Q: The target is a DUF3240 domain-containing protein from Sphingomonadales, and the binder is a 64-residue minibinder.

Target sequence: MADARLTFYCTAADVDLIAEALREITSRPVHVWSEQVFGLDFSDASAQESVTGQLDRRAIELAVTRSTAQTLIDRVAALPRKAPVRWHLTPIEAEGRLS

Starting design: FHVRIVEILEDFREQLAELVRESGGDREAAETFFKSIEVDTRRRPDFPEFRAEMSRIFDEIMSQ

Structure prediction before any mutation:
């Protein structure tokens, strides 16, 4: 029973690398979506992103137990990524699946 | 410079035991950790022997 939600935020260039690495070691579904990030001071912004002021990013998320989360974070940290990755670990009250 | 199978197995045993103790026996966390080591080592020429020993250690620790 998962008790947390683990979310990684990365560039489009890194998303397939990270998602595949997670899929290899967890049975949990790995969710991916695109987002635009408004912000300042992003050293990893592309030239186009610097002109628009919006970062093209991906979120990669899965439900986990808190004890599983560290293994996943360590694995992503060890990958040959091109850019930094932010992550959040958020407690969840409950989980389920409706069929 | 081969990393000896014994050294890797000892590291695995110690880390798995710590994880299981700290998590109160979280089997999902233990299985995910096992899989992460398996993926990291699967290209070793001694992988079948290594994998068998990992599995034996896993079963031993999880039965405690």
């Amino acid at each position: 029973m998962a008790d947390a939600r683990l979310t990684f935020y990365c560039t489009a260039a890194d998303v397939d690398l990270i998602a595949e690495a997670l899929r290899e070691i967890t049975s949990r579904p790995v969710h991916v979506w695109s987002e635009q990030v408004f912000g300042l001071d992003f050293s990893d912004a592309s030239a186009q992103e610097s002109v628009t002021g919006q970062l093209d990013r991906r979120a990669i998320e899965l439900a986990v137990t808190r004890s599983t989360a560290q293994t996943l974070i360590d694995r992503v940290a060890a990958l040959p990524r091109k850019a930094p990755v932010r992550w959040h670990l958020t407690p969840i009250e409950a989980e389920g699946r409706l069929s | 410079f081969h990393v000896r199978i014994v050294e890797i197995l000892e590291d695995f045993r110690e880390q798995l035991a710590e994880l299981v103790r700290e998590s109160g026996g979280d089997r999902e966390a233990a299985e995910t950790f096992f899989k992460s080591i398996e993926v990291d080592t699967r290209r070793r020429p001694d992988f079948p022997e290594f994998r068998a020993e990992m599995s034996r250690i896993f079963d031993e620790i999880m039965s405690q």

How does this design sit on the target?

A: Every structure and binding outcome here comes from a computational prediction, with nothing measured. The binder's second helix does most of the touching. Its A29 rests against target S67 and T68, its T32, K35 and S36 gather around target I25, and its V39 meets target E24 and R75. Binder E28, D40 and R42 form salt bridges with target R28, R75 and E24, respectively. In the preceding loop, binder D26 hydrogen-bonds to target T65.

Q: Each step modifies the parent sequence, meaning the best design so far. The first combines S23Q, E28Q and V39W. Binder S23, in the first helix, grazes target S67, E28 pairs with target R28, and V39 lies against target E24 and R75. What happens?

A: The result is a large predicted loss, and the binder can no longer be placed reliably. Removing the charge at 28 or crowding position 39 with tryptophan could be responsible, but the effects cannot be separated.

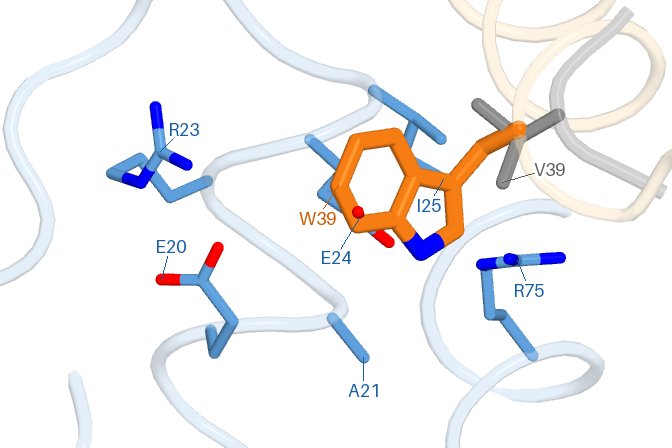
V39W is overlaid on the earlier pose near target E20, A21, R23, E24, I25 and R75, with the old side chain gray, the new one orange and target residues blue. Each close-up shows one of several predicted models, with close polar atoms joined by dashes; the text goes by what most predictions agree on, which may be fewer bonds.

Q: What about K35N, where the binder's lysine leans on target I25?

A: That gives a predicted loss. Asparagine still touches target I25 and adds a hydrogen bond to its backbone, so the lysine's length or positive charge may be worth more than that bond.

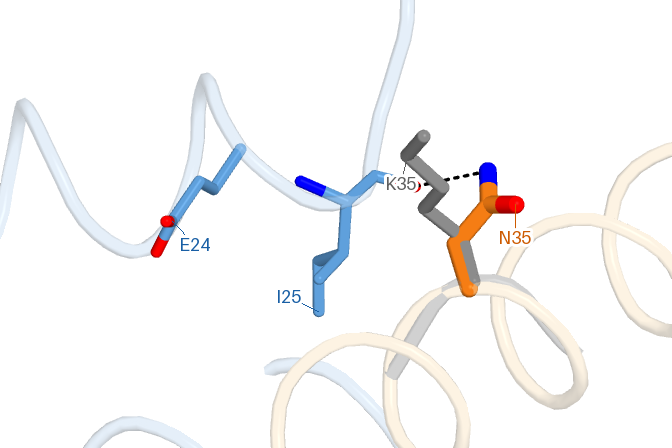
K35N is shown with target E24 and I25.

Q: Next come I5P, T32V and K35R. Binder I5, in the N-terminal loop, has no lasting target contact, T32 touches target I25, T68 and T71, and K35 touches target I25. How do they fare?

A: They bring a predicted gain, and all three enter the parent sequence. P5 stays off the target, V32 adds target T26 to the old contacts, and R35 remains on target I25, although binder A29 loses its backbone hydrogen bond to target T68. Valine is threonine's nonpolar look-alike and may suit this partly hydrophobic patch, while arginine keeps length and charge. No single replacement can take the credit.

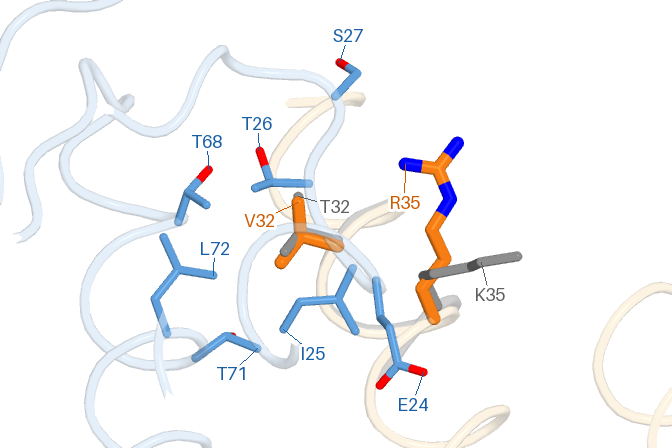
T32V and K35R are shown with target E24, I25, T26, S27, T68, T71 and L72.

Q: Binder H2, in that same loop, has no consistent target contact. What does H2R do?

A: The prediction is essentially unchanged, so histidine stays. Arginine finds no steady partner either.

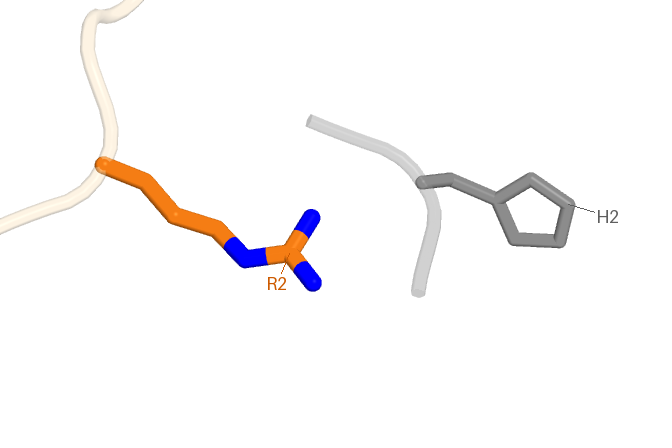
H2R is shown with the old binder overlaid on the new pose and no target residue close enough to draw.

Q: D40Y replaces the binder aspartate that pairs with target R75. What follows?

A: A large predicted loss follows, with no dependable binding arrangement. Tyrosine is bulky and uncharged, which suggests that the salt bridge matters, that space is limited, or both.

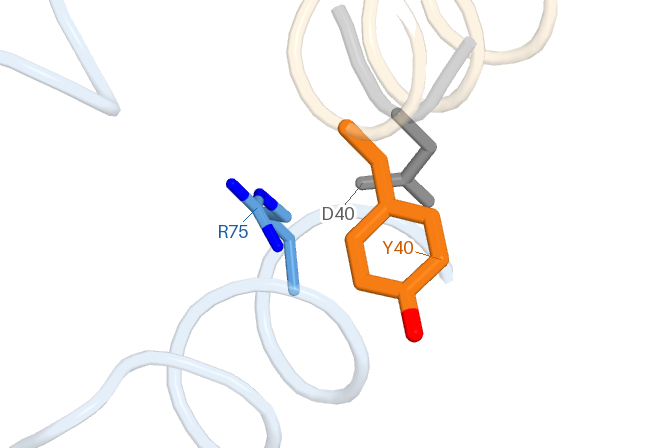
D40Y is shown with target R75.

Q: And P5R, at a binder loop position with no lasting hold on the target?

A: It comes out about level, and the parent sequence keeps proline. Arginine also makes no steady contact, so this position seems fairly tolerant.

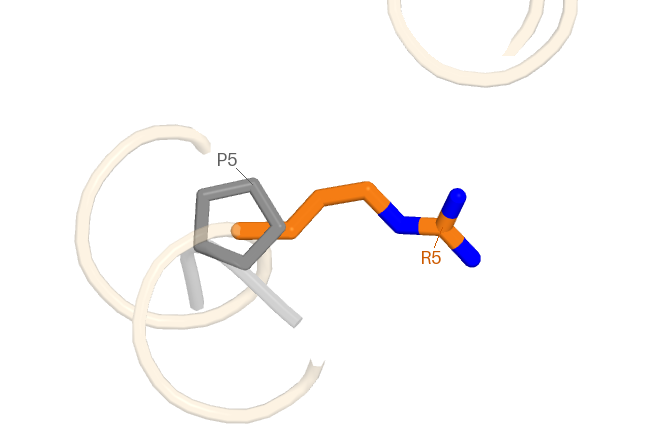
P5R is shown with no target residue within drawing range.

Q: This step joins D26E, F33R and S36V. Binder D26 bonds to target T65 and touches target S67, F33 brushes target T71, and S36 meets target I25. What is the outcome?

A: The predicted loss is large, and the binder's placement becomes uncertain. A longer acid may misalign the hydrogen bond, or losing phenylalanine may disturb the binder's own packing, but neither explanation is isolated.

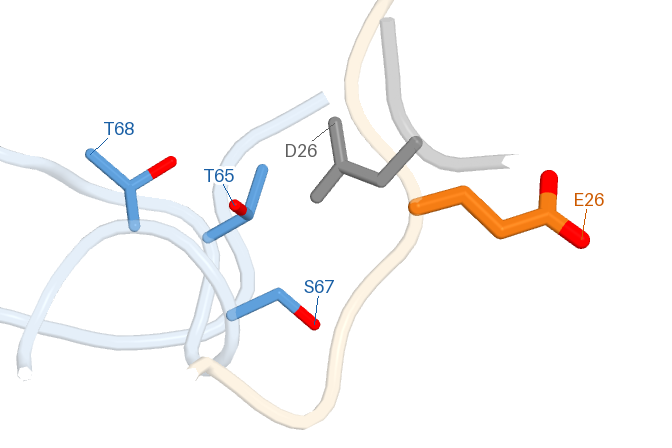
D26E is overlaid on the earlier pose with target T65, S67 and T68.

Q: How about E28D, A29N and S36H? Binder E28 pairs with target R28, A29 sits against target S67 and T68, and S36 touches target I25.

A: Together they cause a large predicted loss, leaving no trustworthy pose. Shortening the acid while enlarging two small interface residues could spoil the fit in several ways.

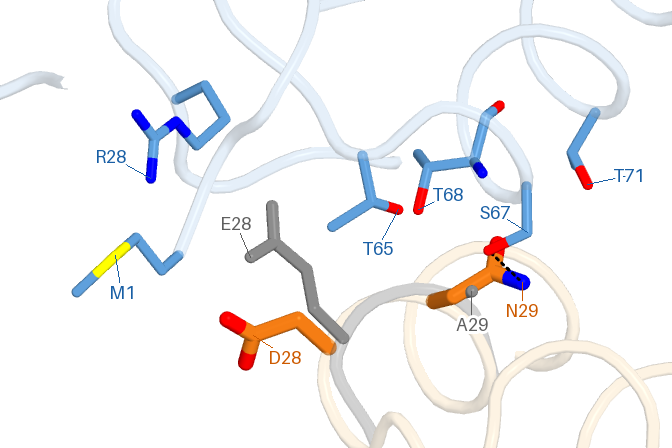
A29N and E28D are shown with target M1, R28, T65, S67, T68 and T71.

Q: V39Y alone changes the binder valine beside target E24 and R75. How does it do?

A: It produces a large predicted loss, with no reliable placement. The earlier tryptophan variant fares similarly, consistent with too little room for an aromatic ring here.

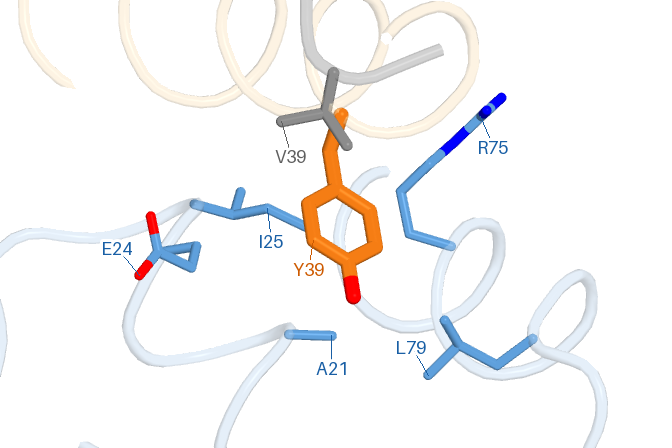
V39Y is shown with target A21, E24, I25, R75 and L79.

Q: Now take E28K, A29V and V32I. Binder E28 pairs with target R28, A29 touches target S67 and T68, and V32 contacts target I25, T26, T68 and T71. What comes of these?

A: They amount to a large predicted loss, and no convincing complex emerges. Lysine would face a like charge in target R28, making it a suspect, though added bulk at 29 and 32 may contribute.

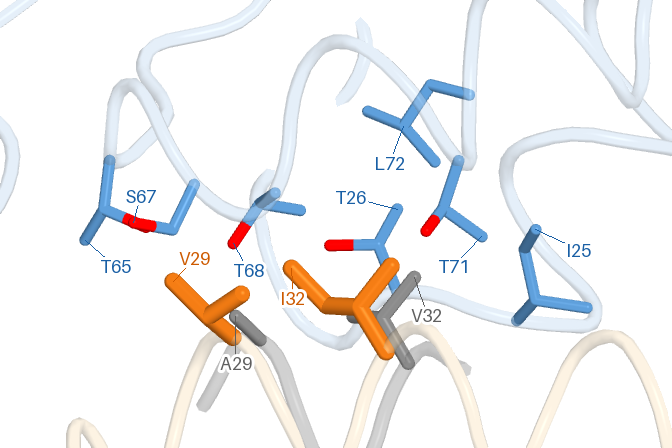
V32I and A29V are overlaid on the earlier pose with target I25, T26, T65, S67, T68, T71 and L72.

Q: I8T alters a residue in the binder's N-terminal loop with no steady target contact. Does it matter?

A: It yields a predicted gain and joins the parent sequence. T8 itself stays off the target, but binder H2 now touches and hydrogen-bonds to target Q70, and binder V3 meets target T71. A smaller, more polar side chain may let the loop settle differently, an indirect effect that these contacts cannot prove.

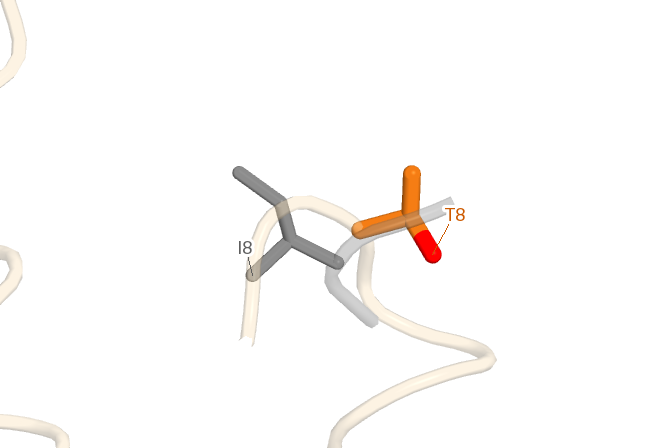
I8T is shown with no target residue near enough to draw.

Q: What about S36I, where the binder's serine lies against target I25?

A: This is a predicted gain, and it is carried forward. Isoleucine keeps the contact with target I25, plausibly offering a better hydrophobic match. The earlier valine and histidine came with other replacements, so they say little about this position alone.

Contacts also shift elsewhere. Hydrogen bonds appear from the binder's F1 backbone to target T71, from binder H2 to target D74 instead of Q70, and from binder D26 to target S67. Binder V3 gives up its contact with target T71 and a backbone hydrogen bond to target D74.

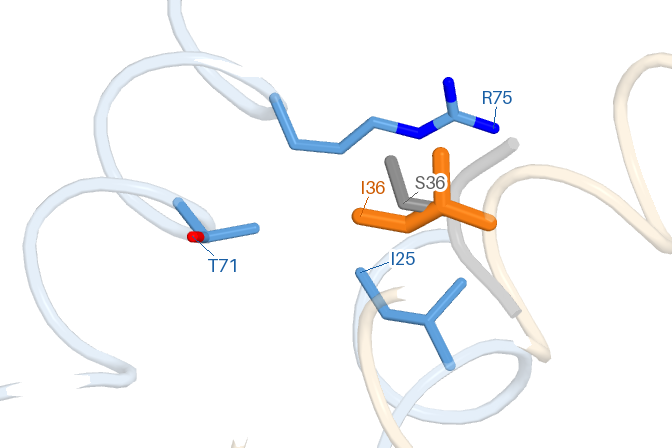
S36I is shown with target I25, T71 and R75.

Q: Binder T41 is on the second helix, without a regular target contact. What does T41L change?

A: The prediction hardly moves, so threonine remains. Leucine does not engage the target either, which probably explains the tie.

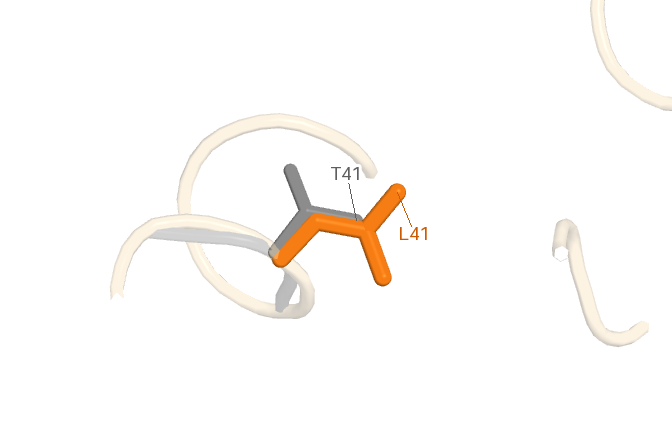
T41L is shown with no target residue close enough to include.

Q: And A29K, where the binder's alanine now rests on target S67?

A: The model predicts a large loss. Lysine still touches target S67, and binder F1 gains contact with target T71, but binder D26 loses its hydrogen bond to target T65. Binder H2 also loses its Q70 contact and D74 hydrogen bond on the target. Position 29 probably needs to be small, which fits the earlier asparagine and valine variants.

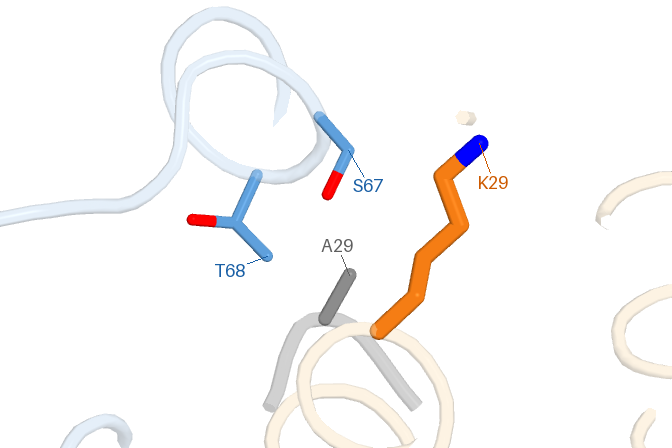
A29K is shown with target S67 and T68.

Q: F1T changes the binder's first residue, whose backbone hydrogen-bonds to target T71. What is the effect?

A: A large predicted loss results. Threonine has no lasting target contact, and binder H2 loses its contact with target Q70 and its bond to target D74. A backbone bond does not explain a side-chain preference, though phenylalanine may help position the loop.

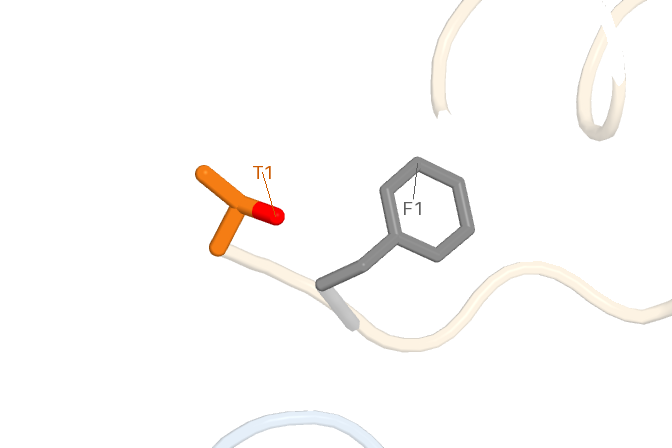
F1T is shown with the old binder overlaid on the new pose and no target residue in drawing range.

Q: Consider D26T, A29E and R42Y. Binder D26 bonds to target T65 and S67, A29 touches target S67, and R42 pairs with target E24. How does this step go?

A: It ends in a large predicted loss. The new threonine and tyrosine hold no steady contacts, while binder E29 hydrogen-bonds to target T65. Binder F1 picks up target S67 and T68, but binder H2 loses its target Q70 contact and D74 bond, and binder E28 leaves target T65. The new contacts apparently cannot make up for the missing ones, though no replacement can be blamed individually.

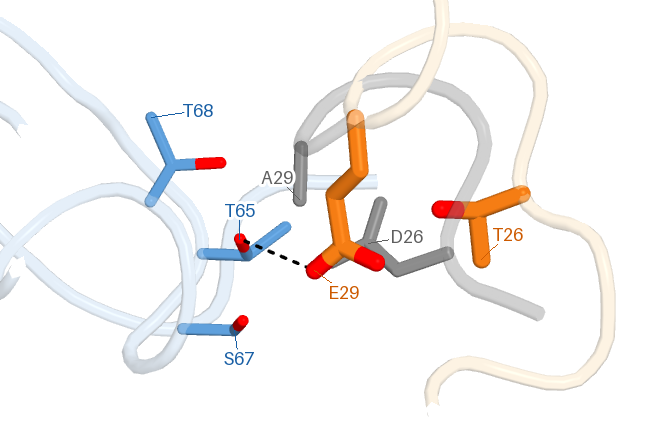
A29E and D26T are shown with target T65, S67 and T68.

Q: What does E28D do by itself? The binder's glutamate pairs with target R28 and touches target T65.

A: The predicted loss is large, even with the charge preserved. Aspartate still touches target T65 but makes no salt bridge, and binder H2 and D26 also shed contacts. Being one carbon shorter, it probably cannot reach target R28.

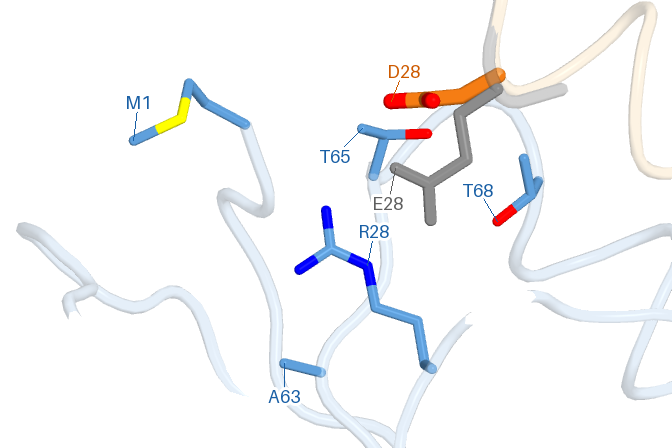
E28D is shown with target M1, R28, A63, T65 and T68.

Q: And V32A, where the binder's valine now sits against target T26 and T68?

A: That brings a large predicted loss. Alanine only skims target I25, T68 and T71. Binder E28 and A29 gain contacts with target T68, while binder F1, H2 and D26 lose some of theirs. Valine's bulk likely fills this spot and keeps the helix seated.

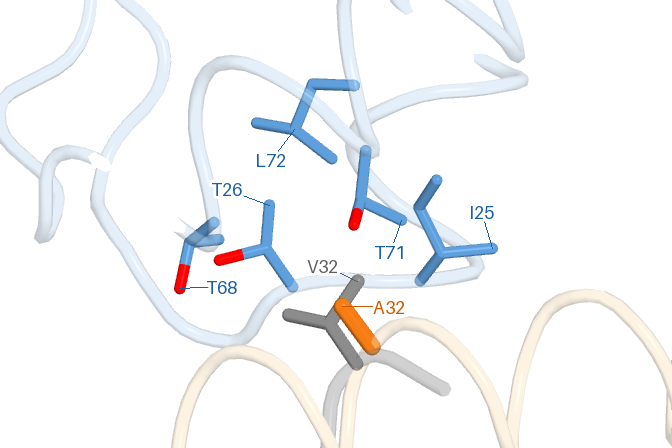
V32A is shown with target I25, T26, T68, T71 and L72.

Q: Which design comes out best overall?

A: It carries I5P, I8T, T32V, K35R and S36I, a large predicted gain over the start, with a confidently modelled interface.

Final design: FHVRPVETLEDFREQLAELVRESGGDREAAEVFFRIIEVDTRRRPDFPEFRAEMSRIFDEIMSQ

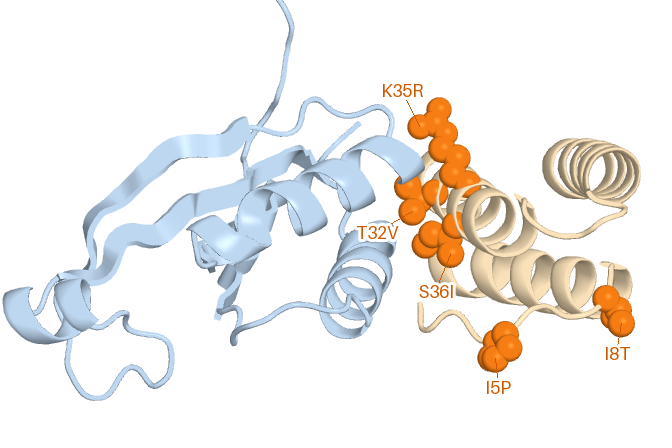
The whole final complex is shown with the target pale blue, the binder pale orange and the side chains that differ from the start as orange spheres.

Q: What does this target want from a binder?

A: The predictions favor a helix with a nonpolar middle flanked by charges. On the binder, that means valine at 32 against target T26 and T68, isoleucine at 36 against target I25, and a long, positive side chain at 35. They favor binder E28 reaching target R28 and binder D40 pairing with target R75. Binder R42 pairs with target E24, and binder D26 bonds to target T65 and S67, although neither is tested alone. In the binder's N-terminal loop, F1 and H2 contact the target helix around Q70, T71 and D74, apparently helped by threonine at 8.

The predictions also favor keeping binder A29 small and V39 compact. They argue against shortening the acid at 28, trading the acid at 40 for an aromatic ring, shrinking 32 to alanine, or swapping the first phenylalanine for threonine.